Designing a nanobody against the quinol monooxygenase YgiN

The target is YgiN, a bacterial quinol monooxygenase. Its sequence is: MAQTSTAPVVRMAELEIDPAQLDAYTALLTEEIEASVRIEPGVLALNAVAVKGSPNQIRILEVYADQAAYEAHLKTPHFLKYKSGTAAMVRSLRLIETDPVMLCSKPGKGADACSPATR

The site has a helical part, running from Y70 to M89 and including E71, L74, K75, L80 and K83. Beyond the loop residue V90 lies a strand part, made of L93 to E97 together with R11.

The binder is a nanobody with this starting sequence: QLQLVESGGGLVQPGGSLRLSCEASGSTGSRPMMAWYRQAPGKQRELVAWIRSSGHTVYADSVKGRFTISRDNAKNTVYLQMNSLRPEDTAIYYCAAEVERYGVTTNHWGKGTPVTVSS

The two are predicted to dock like this:
Amino acid sequence: MAQTSTAPVVRMAELEIDPAQLDAYTALLTEEIEASVRIEPGVLALNAVAVKGSPNQIRILEVYADQAAYEAHLKTPHFLKYKSGTAAMVRSLRLIETDPVMLCSKPGKGADACSPATR
Amino acid sequence: QLQLVESGGGLVQPGGSLRLSCEASGSTGSRPMMAWYRQAPGKQRELVAWIRSSGHTVYADSVKGRFTISRDNAKNTVYLQMNSLRPEDTAIYYCAAEVERYGVTTNHWGKGTPVTVSS
């Protein structure tokens, strides 16, 4: 009988975005992240940053509660909208599986409730 | 090194059918996602369909019920069966894939195969 994994799935995404489409990409990414964190209890963190001086170089730390949560995320309408809508804007994707060394954030911070322009 | 080679495009009458093929060669990794995109002259590249290794499929609304994506892992090939073709399906059709090796997933594009639907 296969053992069910309860370990978090942690991935680092490295993306190079077409600079001409960066604003459109960022809008779709922001919408997807806000929906994912709000709707899916198994999405523990989606933190996206742009490299200073190279704003089309995006880095995303993704933390899912377990493999089942990750697989469910891939089927959601908000992920599918993002993935299909941005694919032609992404020049390069590297999605790197990781083993967490330490994952910490303060309780009650807005990071676990992505509020559109309210805090 | 991975190459994606599309074939099966051509000229067809409205209402006709074509089957596009995309063979992935030069990769020893898995392919968690394969897809077809298209780009008509003067338009942005848009999603047509994608298929995950789990078998889960997504279609653009404009092709639902007419197009079918499938994959044959033994031949490392993804197909797009296009039925009931319309002039607005005229485009260059691109194969795309995500390939995973050593815990890293990267995206790749084929060079495209033209499809013309006209009387």

Numbering is sequential along each chain and follows no antibody scheme. All structures and binding effects here come from computation, not from measurement.

At the start, the binder's framework residues Y37, R45 and L47 rest on target A87, A88 and S84, respectively, while W50, H56 and V58 of CDR2 gather around target L80. CDR3 follows the target strand, with G103 and T105 making backbone hydrogen bonds to target E97 and L95.

The first candidate carries E98Y in CDR3, and the modelled interface deteriorates sharply. The original glutamate forms a salt bridge with target K83, whereas the tyrosine variant cannot be placed reliably on the target. The lost charge, the bulky ring or both may be responsible.

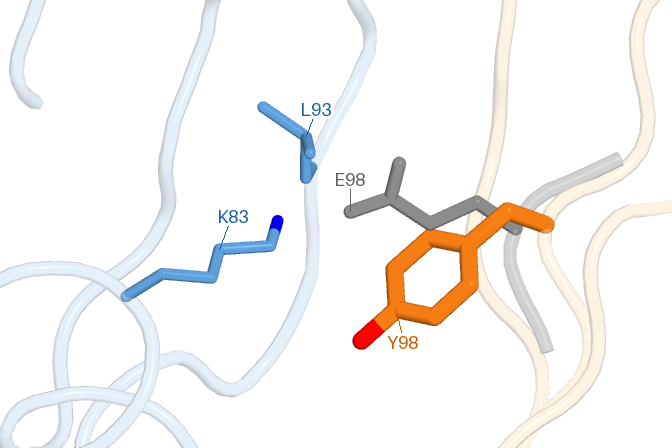
E98Y near target K83 and L93, with the old side chain in gray, the new one in orange and the target's residues in blue. Dashes in these pictures mark polar contacts in a single prediction; some don't hold up in repeat predictions, and the text doesn't count them.

G103D, also in CDR3, brings a large deterioration. The glycine's backbone bonds to that of target E97, but with aspartate no dependable binding arrangement emerges. Repulsion is a plausible cause, since the swap adds a negative charge where binder E100 already sits close to that acidic target residue.

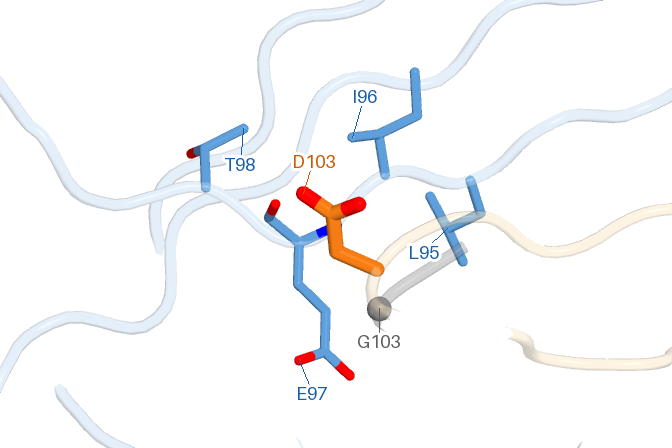
G103D laid onto the earlier design's pose, beside target L95, I96, E97 and T98.

With V104I/N107Q in CDR3, the modelled interface improves. Isoleucine lies against target R94 and I96, as valine did. Glutamine stays on target L93 but gives up asparagine's hydrogen bond to that residue's backbone and its contact with target S92. Elsewhere, binder R52 and T105 settle against target L74 and L95, while binder T106 eases off target R94. Neither swap can be credited alone, and both pass into the best design so far.

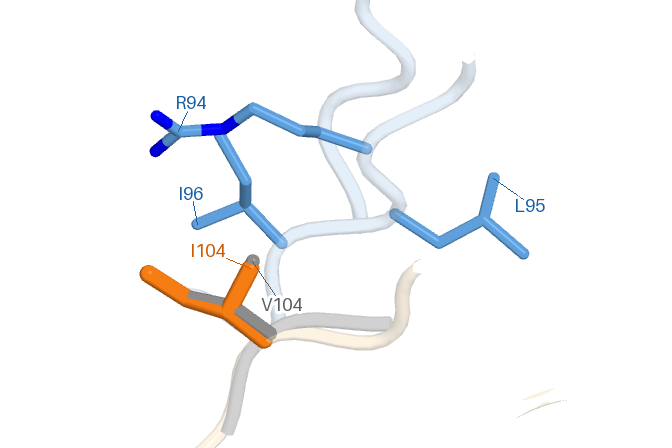
V104I beside target R94, L95 and I96.

The modelled interface deteriorates when T105A is added to that design. The backbone hydrogen bond to target L95 survives, but packing against that leucine disappears, as does the salt bridge from binder E98 to target K83. Alanine is probably too small to cover the leucine, and threonine stays.

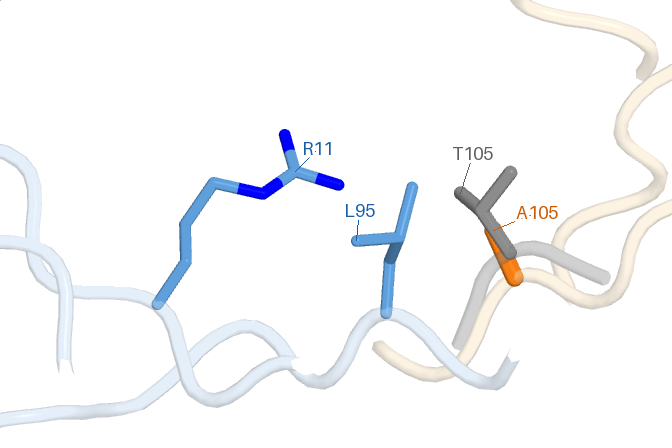
T105A with target R11 and L95.

V58A in CDR2 also makes the modelled interface deteriorate. Valine leans on target L80, while alanine has no lasting contact with the target. Trimming the side chain seems to remove a useful hydrophobic contact.

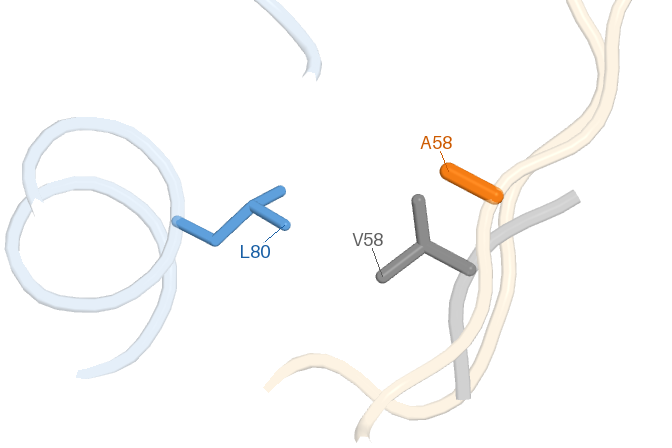
V58A next to target L80.

The next candidate, H56S in CDR2, improves the modelled interface. In the best design so far, histidine lies against target K75, which serine only grazes. The contacts do not explain the gain, although a small polar group may fit more easily beside the lysine. S56 is carried forward.

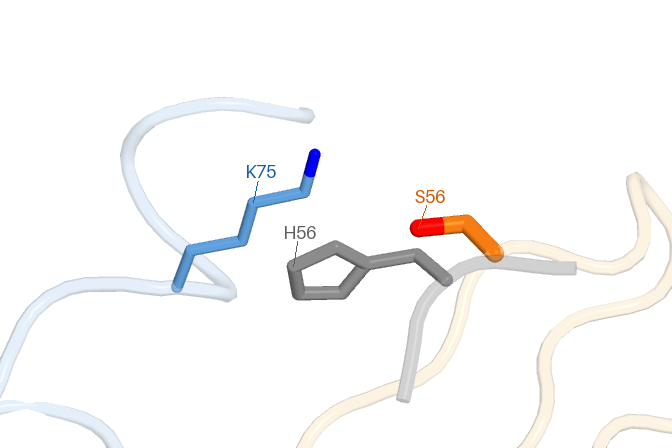
H56S next to target K75.

Q107I causes a steep deterioration. Glutamine rests against target L93, but isoleucine hardly reaches it, and the binder shifts on the target. A branched, nonpolar side chain apparently fits poorly here, even with a leucine as its neighbor.

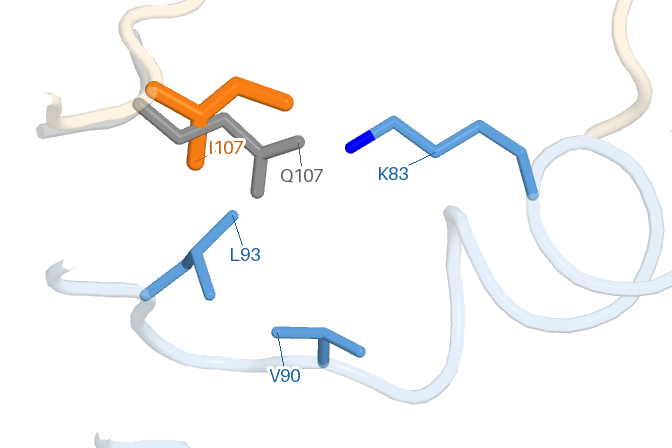
Q107I among target K83, V90 and L93.

Under T106Y, one position earlier in CDR3, the modelled interface deteriorates. Threonine only brushes target L93 and R94, whereas tyrosine makes fuller contact with that arginine. The contacts leave the loss unexplained, a reminder that touching more of the target need not help.

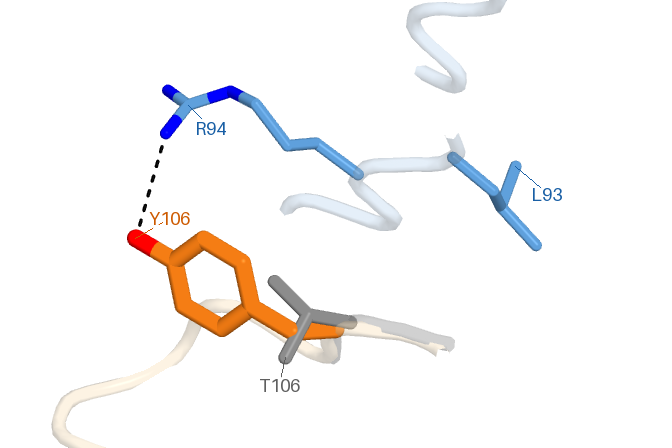
T106Y beside target L93 and R94.

R52V/I104W changes CDR2 and CDR3 together, and the modelled interface deteriorates severely. Arginine contacts target L74 and, in this comparison, forms a salt bridge with target E71; valine scarcely reaches either. Tryptophan keeps isoleucine's partners, target R94 and I96. Binder S54 and Q107 gain hydrogen bonds to target E71 and L93, and binder T106 meets target R94, without rescuing the candidate. Valine may be too short or tryptophan too large, but the effects cannot be separated.

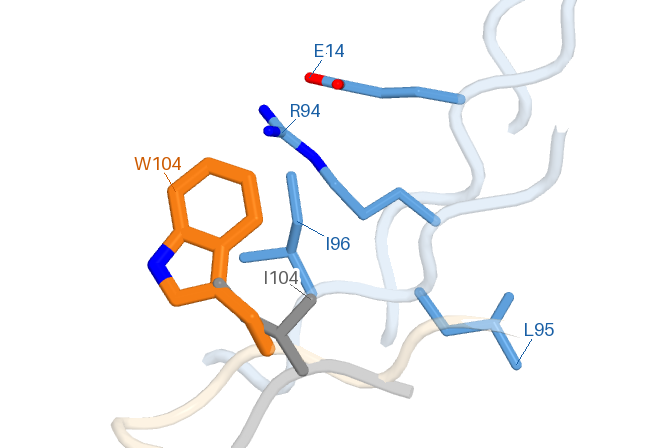
I104W with target E14, R94, L95 and I96.

With Y102G in CDR3, the modelled interface improves. Neither residue is in sustained contact with the target, and the salt bridge between binder E98 and target K83 drops out, so the contacts offer no explanation. Glycine may let the loop bend more comfortably. G102 joins the best design so far.

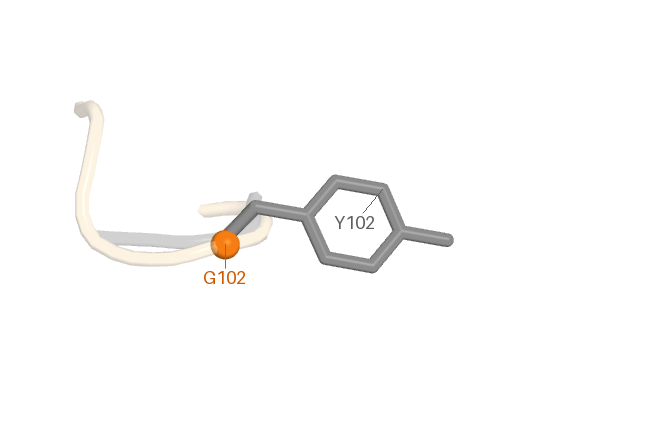
Y102G, with no target residue near enough to be drawn.

Q107E leads to a deterioration. Glutamate keeps the contact with target L93 and adds a salt bridge to target K83. Binder E98 also pairs with that lysine, and binder W50 reaches target F79. These apparent gains may be outweighed by the cost of partly burying a charge or of bringing two acids together.

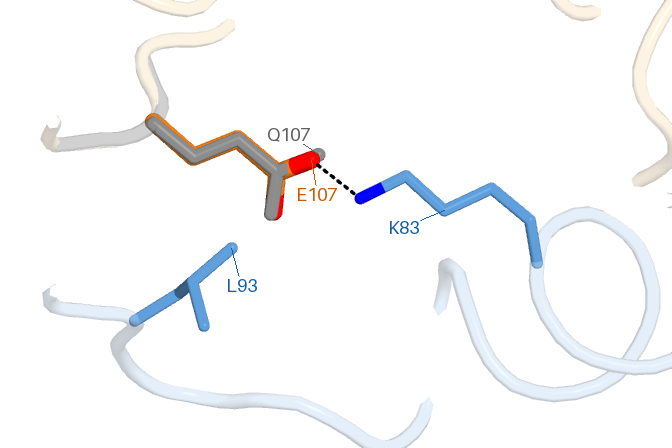
Q107E with target K83 and L93.

G103Q leaves the modelled interface essentially unchanged. Glutamine preserves the backbone hydrogen bond with target E97 and also lies against that residue. There is evidently room for a side chain, which fits the idea that aspartate's trouble is its charge. The best design so far keeps glycine.

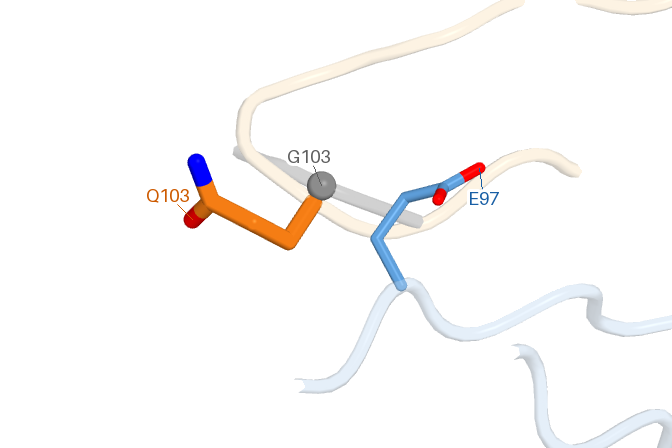
G103Q beside target E97.

The pair R52P/E98V makes the modelled interface deteriorate drastically. Beforehand, arginine rests on target L74 and glutamate lightly touches target K83 and L95; afterward, the binder has no reliable placement. Proline might distort CDR2, and valine removes a charge near the lysine, so either swap could be at fault.

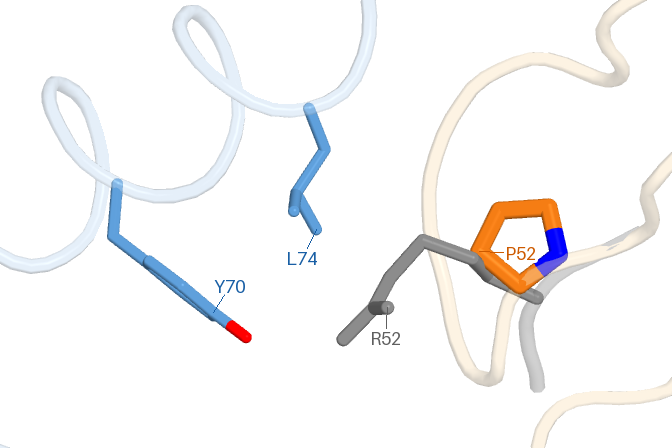
R52P laid onto the earlier design's pose, near target Y70 and L74.

For S56Q/I104V, the result is a deterioration. Serine now donates or accepts a hydrogen bond at target K75, and glutamine replaces this with simple packing. Valine still meets target R94 and I96, though it has less nonpolar surface to offer than isoleucine. Either difference may matter, and neither swap is kept.

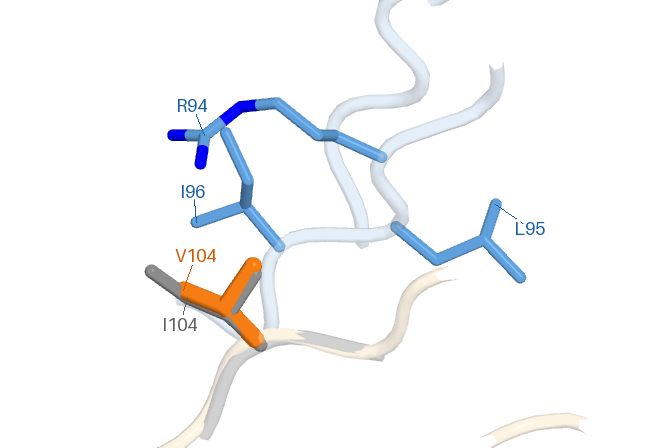
I104V beside target R94, L95 and I96.

The modelled interface deteriorates greatly with Q107F. Phenylalanine contacts target L93 as glutamine does, but binder W50 loses its hold on target L80. The rigid ring may disturb how the nanobody sits on the helical part of the site.

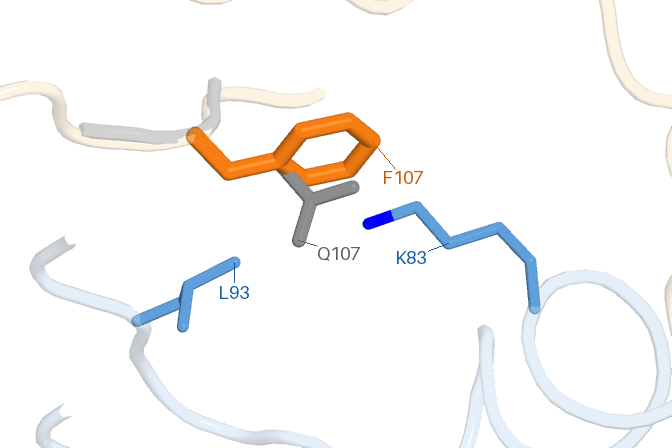
Q107F with target K83 and L93.

S56R likewise produces a large deterioration. Arginine forms a salt bridge with target E71, but trades serine's hydrogen bond to target K75 for a positive charge close to that lysine. Repulsion and bulk probably dominate, even though binder W50 gains target F79 and binder E98 pairs with target K83.

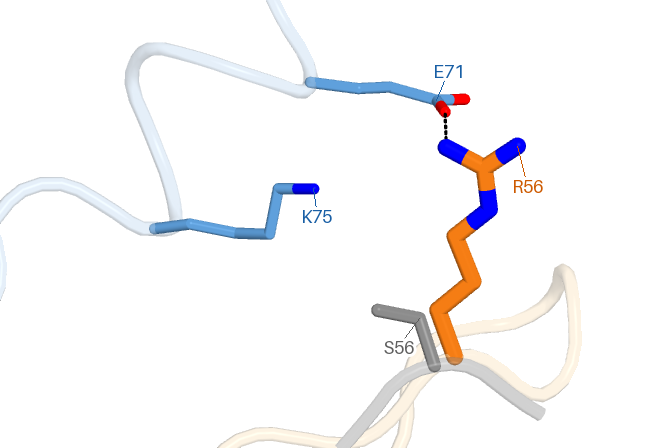
S56R near target E71 and K75.

With R52L, the modelled interface improves. Where arginine rests on target L74, leucine nestles against target E71, L74 and K75. Binder W50 extends its contacts to target F79 and K83, and binder S54 hydrogen bonds to target E71. Leucine seems to suit the patch formed by the target leucine and the hydrocarbon portions of its charged neighbors, and the swap is kept.

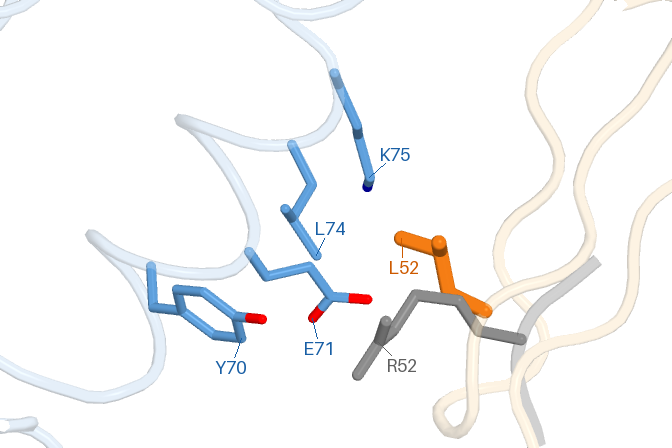
R52L among target Y70, E71, L74 and K75.

The best design overall carries R52L/H56S/Y102G/V104I/N107Q. Its modelled interface is greatly improved over the start and is predicted with confidence. Its sequence is: QLQLVESGGGLVQPGGSLRLSCEASGSTGSRPMMAWYRQAPGKQRELVAWILSSGSTVYADSVKGRFTISRDNAKNTVYLQMNSLRPEDTAIYYCAAEVERGGITTQHWGKGTPVTVSS

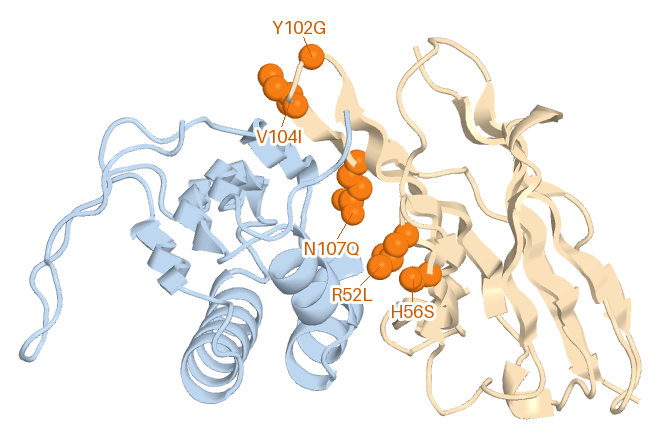
The whole final complex, with the target in pale blue, the binder in pale orange and the side chains that differ from the start as orange spheres.

On the helical part of this target, the predictions favor hydrophobic packing edged by small polar residues. Binder M33, W50, L52 and V58 cover the surface around target L74, F79 and L80, while binder S54 and S56 hydrogen bond to target E71 and K75. Framework Y37, L47 and W109 cover target S84 and A87. Glutamate is favored at binder position 98, although its salt bridge to target K83 comes and goes.

Along the strand, the predictions favor backbone pairing from binder positions 103 and 105 to target E97 and L95. The preferred binder residues there are glycine at 102, glycine or glutamine at 103, threonine at 105 and 106, and neutral, polar glutamine at 107. Isoleucine at 104 covers target R94 and I96, though its contribution is never isolated. The changes to avoid in the binder, as modelled, are arginine at 56 or aspartate at 103 beside a like charge, alanine at 58 or 105, tyrosine at 98 or 106, and a hydrophobic or acidic side chain at 107.